Scientist: The target is a four-helix bundle copper-binding protein from Bacteroidota.

Target sequence: MKNSAMIEACLACFAACEMCATECIKMISADHLRCIALCRDCAEICALCIKLEQRDSEFSHDVMQLCVESCTACAAECEKFAAHHDHCRECAEVCRKCASECQAA

Starting minibinder sequence: GEEEEEEEEKEKVEELLEAIKEIEKERHEQIAEKFAKAVKKKRGISDEKEEKIKERLKKFFEEITKDDEDIRAVLEAALERRRRRRRAS

Modelled complex:
């Protein structure tokens, strides 16, 4: 698998962000709207990053940088709720690791 | 009563869904613009190519968000669980 550390981090981040977005949606709370939006974006950007890297796309590294920014923003938003919601804490940790792996790739 | 509460909760679902979609729409425009600008700066491409890259990323976001049925289903299921808890108390 090309760039296996980055790919594994993006897969984990995709899964964590989908779970976090869903759990936040279930809370039926206006306080988490930004968290929901950022997690949904981050999940899709991580998936796009995997696709373009496996396709040898000329934009693969540009999307890796987008992924760094998206995961960083998502982690920061989730950290606001981490003390009270395990899914937010876990998602933030996974997003921080994913941003690090995409930066290093 | 109960019918009025369900109508209020239904309106809340639509309000939350619309609020999420508005946040996503604003973010997607900003992301697409920033991404295209970054590519132009890095590679020195024309304004025309920059605009094409921006539009491709906007279309990507439009495609992945065009179906909000899953969000609505999660919201509706969560509200139904709350209704059951209230009735049991």
């Amino acid at each position: 698998m090309k760039n296996s550390a980055m790919i594994e981090a993006c897969l984990a981040c995709f899964a964590a962000c989908e779970m976090c977005a869903t759990e936040c949606i279930k809370m039926i709370s206006a306080d988490h709207l930004r968290c929901i939006a950022l997690c949904r974006d981050c999940a899709e950007i991580c998936a796009l990053c995997i696709k373009l890297e496996q396709r040898d796309s000329e934009f693969s590294h540009d999307v890796m940088q987008l992924c760094v920014e998206s995961c960083t923003a998502c982690a920061a938003e989730c950290e606001k709720f981490a003390a009270h919601h395990d899914h937010c804490r876990e998602c933030a940790e996974v997003c921080r690791k994913c941003a690090s792996e995409c930066q290093a790739a | 009563g109960e019918e009025e509460e369900e109508e209020e909760e239904k309106e809340k679902v639509e309000e939350l869904l619309e609020a999420i979609k508005e946040i996503e729409k604003e973010r997607h425009e900003q992301i697409a613009e920033k991404f295209a600008k970054a590519v132009k700066k890095k590679r020195g491409i024309s304004d025309e190519k920059e605009e094409k890259i921006k539009e491709r990323l906007k279309k990507f976001f439009e495609e992945i968000t065009k179906d909000d049925e899953d969000i609505r289903a999660v919201l509706e299921a969560a509200l139904e669980r709350r209704r059951r808890r209230r009735r049991a108390s």

The structures and changes in binding we discuss are all predictions, not measurements.

The first step is Leu57Asp, in the binder's second helix, where the leucine only grazes target Leu66. What is the predicted verdict: tighter, looser or the same binding?

Colleague: Far looser, and the variant cannot be placed reliably on the target. So slight a contact hardly explains that. The leucine may support the binder's own core, where a charged aspartate would be costly.

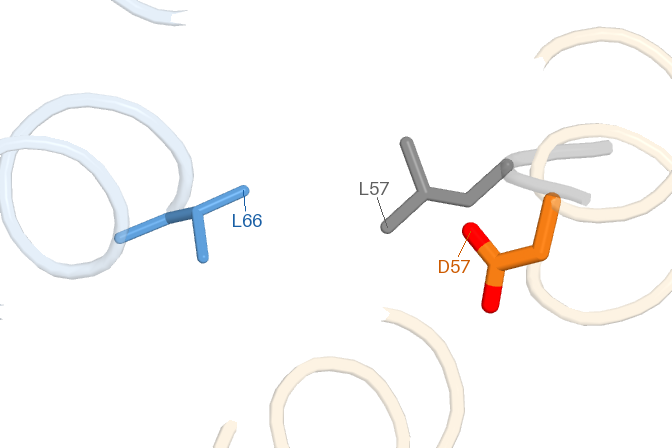
Leu57Asp near target Leu66, with the variant laid onto the earlier pose, the old side chain gray, the new one orange and target residues blue. Dashes in these pictures mark polar contacts in a single prediction; the text goes by what most predictions agree on, which may be fewer bonds.

Scientist: In the same helix, binder Phe61 rests against target Ile45. Does Phe61Leu show enhanced predicted affinity over the baseline?

Colleague: No, greatly diminished, with no trustworthy binding arrangement. Leucine is still hydrophobic, so I infer that the size or flat shape of the ring matters, either against Ile45 or within the binder.

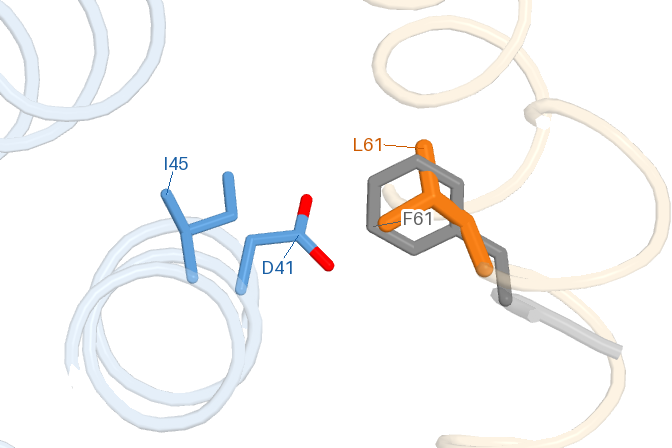
Phe61Leu with target Asp41 and Ile45.

Scientist: Binder Val74, in the third helix, lies against target Thr22 and Ile25. How would you describe the impact of Val74Glu on binding?

Colleague: Strongly negative, by the prediction. The glutamate still touches Ile25 but loses Thr22. Binder Leu16 also leaves target Ile28 and Ala30, and binder Ala19 leaves target Leu33. A carboxylate probably sits poorly on this largely nonpolar patch, where it would have to shed water without a compensating charge.

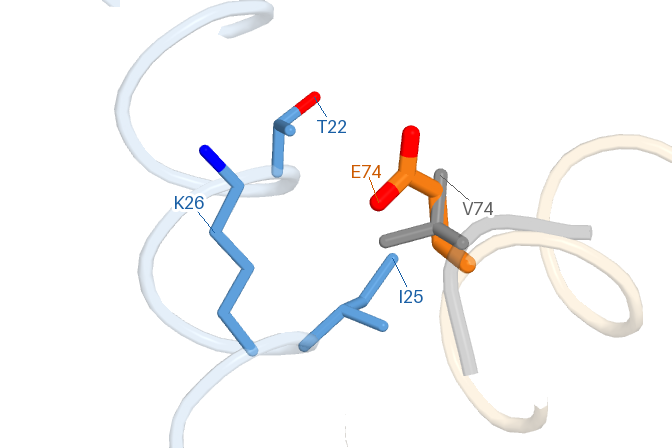
Val74Glu with target Thr22, Ile25 and Lys26.

Scientist: Binder Lys34, in the first helix, forms a salt bridge with target Glu69. Is modelled binding worse or better with Lys34Phe?

Colleague: Much worse. The ring finds target Leu66, but the salt bridge is gone, as is the one between binder Arg27 and target Asp41. Binder Ile53 and Phe60 also lose target Phe59 and Leu48. The new hydrophobic contact apparently cannot make up for those losses.

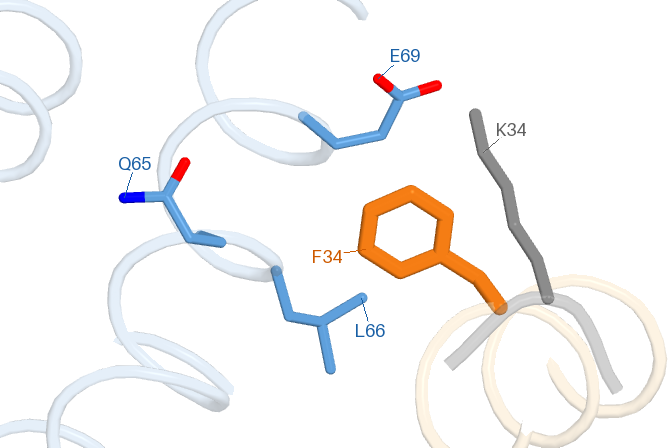
Lys34Phe with target Gln65, Leu66 and Glu69.

Scientist: Binder Arg82, in the third helix, hydrogen-bonds to the backbone of target Met27 and leans on Ile28. Summarise the expected consequence of Arg82Tyr.

Colleague: Essentially unaltered binding, so the baseline keeps arginine. The tyrosine makes no lasting contact, and binder Leu16 and Ala19 slip off target Ala30 and Leu33. These contacts, including the arginine's hydrogen bond, seem to contribute little.

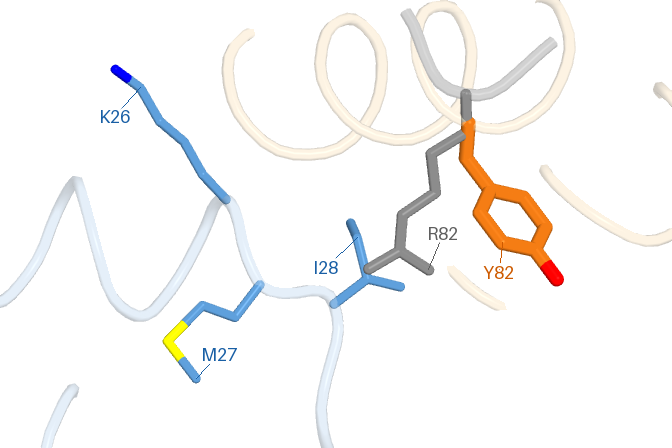
Arg82Tyr with target Lys26, Met27 and Ile28.

Scientist: Its neighbour, binder Arg81, has no persistent contact with the target. Does Arg81Trp leave binding intact?

Colleague: No, it is predicted to impair binding. The tryptophan makes no persistent contact either, so the interface doesn't explain the drop. A large aromatic group may simply be ill suited to this part of the helix.

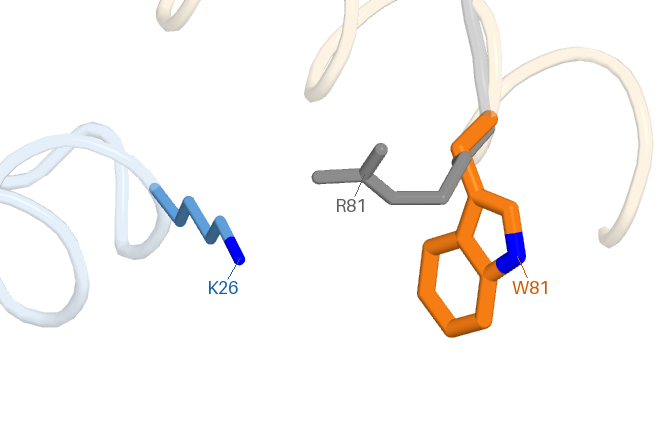
Arg81Trp near target Lys26.

Scientist: In the first helix, binder Lys42 makes a salt bridge with target Asp62. Is Lys42Phe computed to bind more tightly, more loosely or the same?

Colleague: Much more loosely, and no dependable pose emerges. Phenylalanine cannot pair with a carboxylate, so the likely cost is replacing a complementary charge with a bulky nonpolar ring beside Asp62.

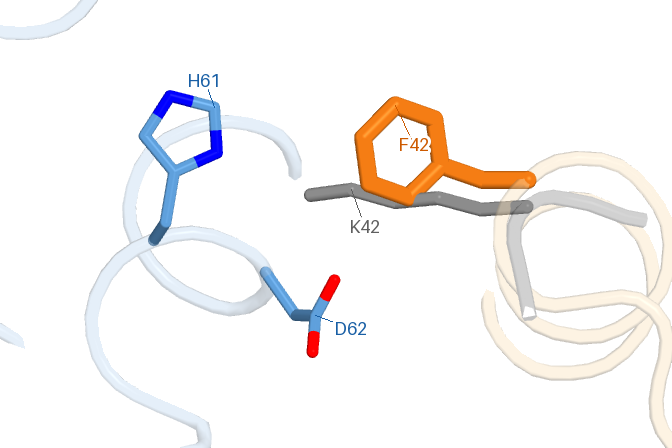
Lys42Phe with target His61 and Asp62.

Scientist: Binder Phe35, also in the first helix, covers target Asp62, Val63 and Leu66. Does Phe35Pro enhance affinity over the baseline?

Colleague: No, predicted affinity falls sharply, and the binder's placement becomes uncertain. Proline removes the broad ring and lacks the backbone NH that a helix needs for hydrogen bonding. Either could be responsible, and this edit cannot separate them.

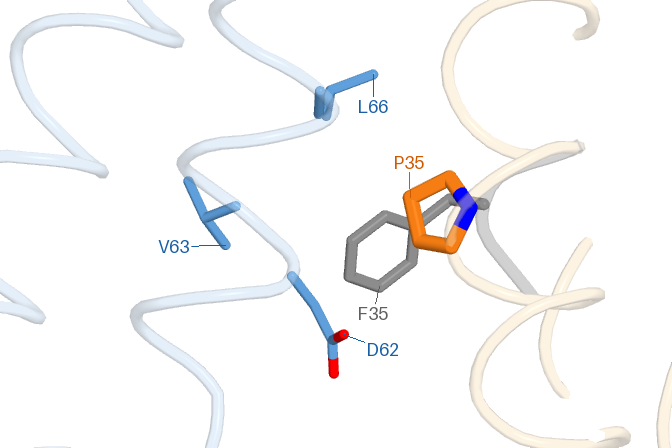
Phe35Pro with target Asp62, Val63 and Leu66.

Scientist: Binder Phe60, in the second helix, touches target Leu48. What impact does Phe60Trp have on modelled binding?

Colleague: Positive, most likely, and this variant becomes the baseline. The tryptophan keeps Leu48 and extends to target Glu44 and Ile45. Its larger ring presumably covers more of the target helix while preserving the aromatic character. Binder Leu16 and Ala19 lose target Ala30 and Leu33, again with no apparent harm.

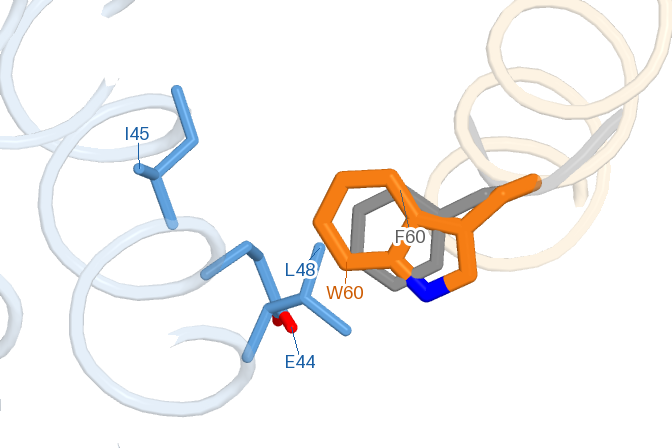
Phe60Trp with target Glu44, Ile45 and Leu48.

Scientist: Binder Arg43, in the first helix, forms salt bridges with target Glu58 and Asp62, hydrogen-bonds to the Glu58 backbone and lies against Phe59. Is binding worse or better with Arg43Gln, added to the Trp60 baseline?

Colleague: Worse, in the prediction. Glutamine manages only a hydrogen bond to Asp62. Being shorter and neutral, it seems unable to replace an arginine that links the acidic loop residue Glu58 with Asp62 on the adjoining helix.

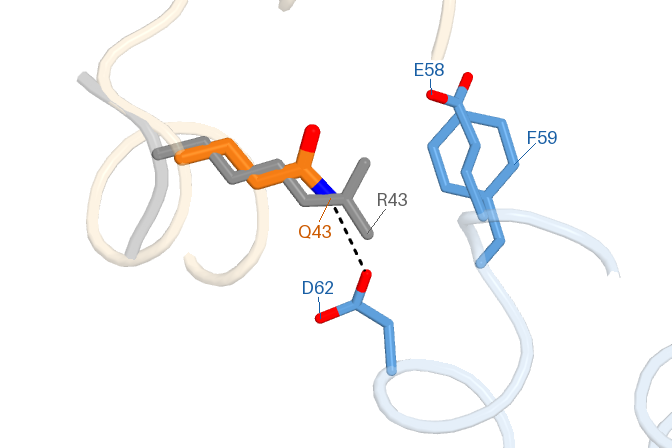
Arg43Gln with target Glu58, Phe59 and Asp62.

Scientist: Binder Ile23, in the first helix, sits against target Leu33 and Ala37. What is the predicted consequence of Ile23Leu?

Colleague: Binding is about the same, and the edit is not kept. Leucine touches the same residues, which suggests that this patch accepts either shape of similarly sized hydrophobic side chain. Elsewhere, binder Lys12 gains a hydrogen bond to the target Ile28 backbone and binder Ala19 regains Leu33, while binder Arg81 approaches the like-charged target Lys26.

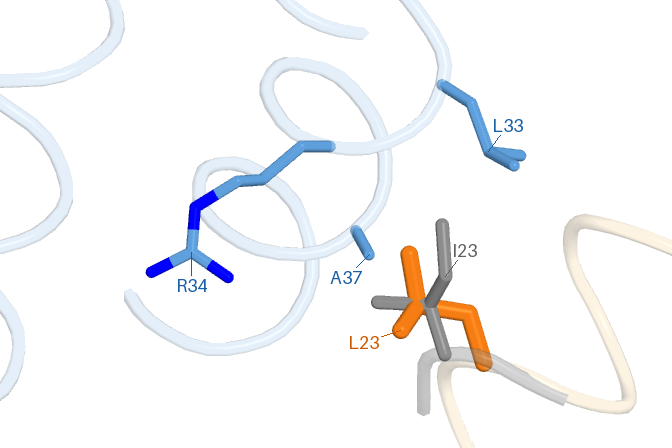
Ile23Leu with target Leu33, Arg34 and Ala37.

Scientist: Back to binder Arg81, which has no stable partner on the target. Does Arg81Glu leave binding intact?

Colleague: Yes, predicted binding is essentially untouched, and arginine stays. Glutamate finds no partner either. Since reversing the charge is tolerated and tryptophan is not, the position may just prefer a flexible, water-friendly side chain.

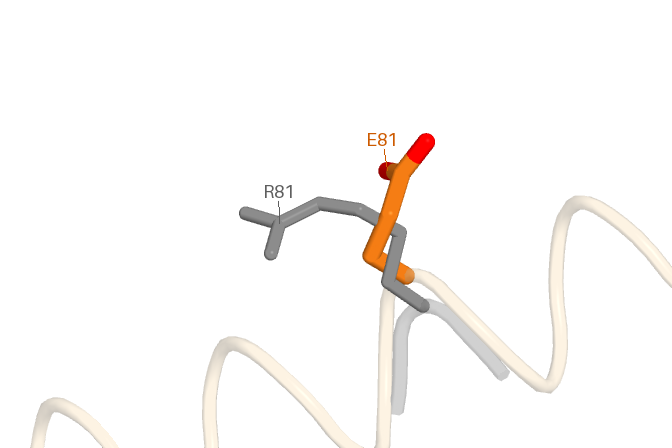
Arg81Glu, with no target residue near enough to be drawn.

Scientist: Binder Ile31, in the first helix, contacts target Leu66. What is the verdict on Ile31Ala: tighter, looser or the same?

Colleague: The same, as modelled, so the baseline stands. Alanine only brushes Leu66, and binder Arg27 loses its salt bridge with target Asp41. Meanwhile binder Ile23 and Lys34 settle against target Arg34 and Glu69. Those gains may offset the losses, or the isoleucine's bulk may matter little.

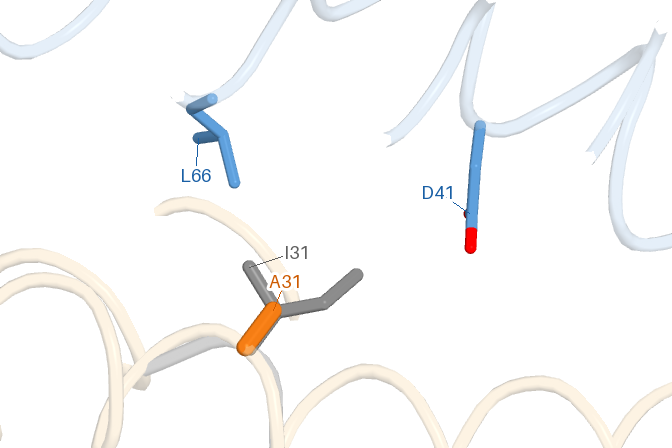
Ile31Ala with target Asp41 and Leu66.

Scientist: Binder Leu75, in the third helix, presses against target Ile25. Does Leu75Gln raise the expected affinity above the baseline?

Colleague: No, it lowers it greatly. Glutamine still touches Ile25, but the surrounding contacts rearrange. Binder Ile71 leaves Ile25 and binder Leu16 moves onto it, while binder Glu9 and Val13 meet target Ile28 and binder Glu24 leaves target Ala37. As at position 74, a polar group seems to unsettle this hydrophobic cluster.

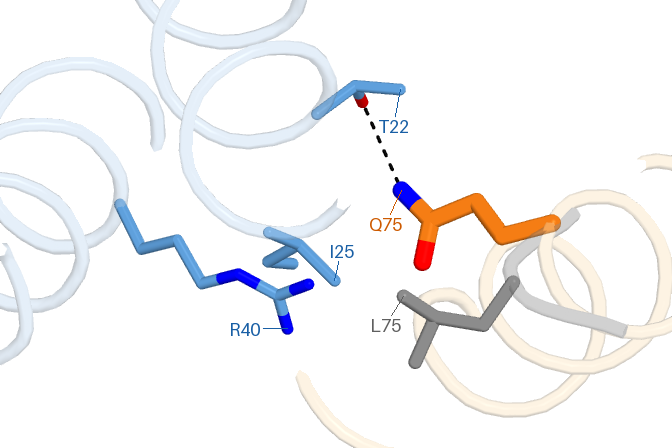
Leu75Gln with target Thr22, Ile25 and Arg40, with the old binder laid onto the new pose.

Scientist: Binder His28, in the first helix, hydrogen-bonds to target Asp41. How would you describe the predicted impact of His28Ser?

Colleague: Strongly negative. Serine holds no steady contact, and binder Ile53 loses target Phe59. Binder Leu16, Ala19 and Phe61 gain contacts with target Ala30, Leu33 and Ile45, but these don't rescue it. Serine can donate a hydrogen bond, yet it is probably too short to reach Asp41.

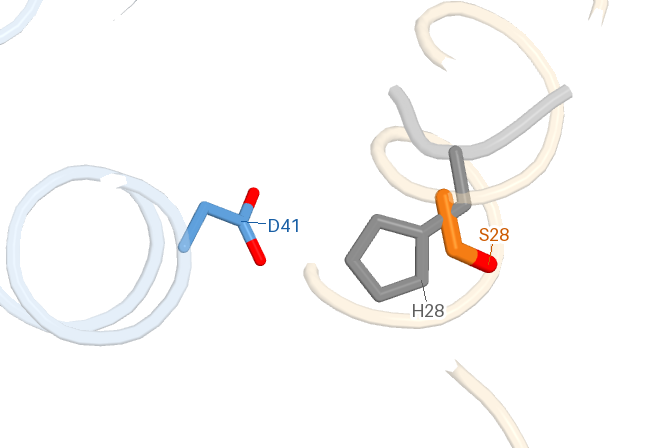
His28Ser with target Asp41.

Scientist: Binder Glu9, early in the first helix, makes no sustained contact with the target. Is computed binding worse or better with Glu9Asp?

Colleague: Better, and it becomes the baseline. Aspartate keeps the negative charge on a shorter side chain and makes no sustained contact either, so the contacts don't account for the gain.

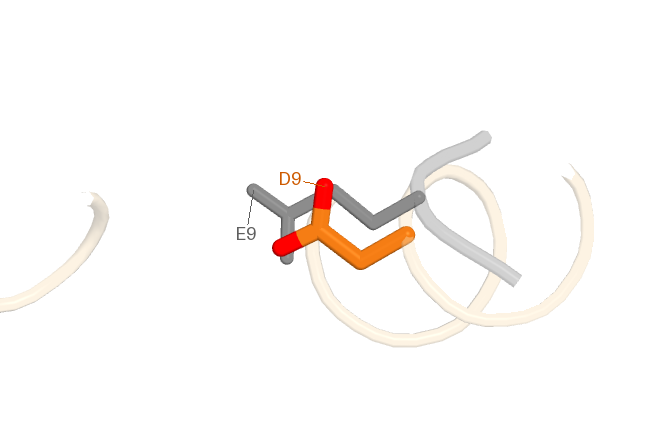
Glu9Asp, with no target residue near enough to be drawn.

Scientist: Which design is best overall?

Colleague: The one carrying Glu9Asp/Phe60Trp. It is predicted to bind better than the starting design, with a confidently modelled interface.

Final sequence: GEEEEEEEDKEKVEELLEAIKEIEKERHEQIAEKFAKAVKKKRGISDEKEEKIKERLKKWFEEITKDDEDIRAVLEAALERRRRRRRAS

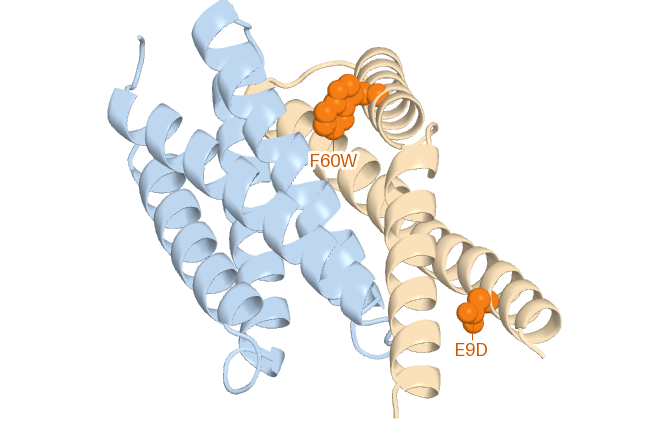
The whole final complex, with the target pale blue, the binder pale orange and side chains that differ from the start as orange spheres.

Scientist: What does this target want from a binder?

Colleague: The predictions favor hydrophobic side chains on its nonpolar patches and matching polar partners for its acidic residues. Binder position 60 does better with tryptophan than phenylalanine, lying against target Glu44 and Leu48 in the final model. Phenylalanine is favored over leucine at binder position 61, and over proline at 35, where it covers target Asp62, Val63 and Leu66. Target Ile25 calls for nonpolar partners such as binder Val74 and Leu75.

On the polar side, the models favor binder Lys34 facing target Glu69, binder Lys42 and Arg43 around target Asp62 and Glu58, and binder His28 reaching target Asp41. There is more latitude at binder positions 23, 31 and 82, and aspartate is preferred at 9 for no evident reason.

The predictions argue against trading those salt bridges for aromatic or neutral side chains, shortening His28, putting polar groups against target Ile25 and placing proline within the first helix. They also disfavor aspartate at binder position 57 and tryptophan at 81, so even a position with little or no target contact is not always free to change.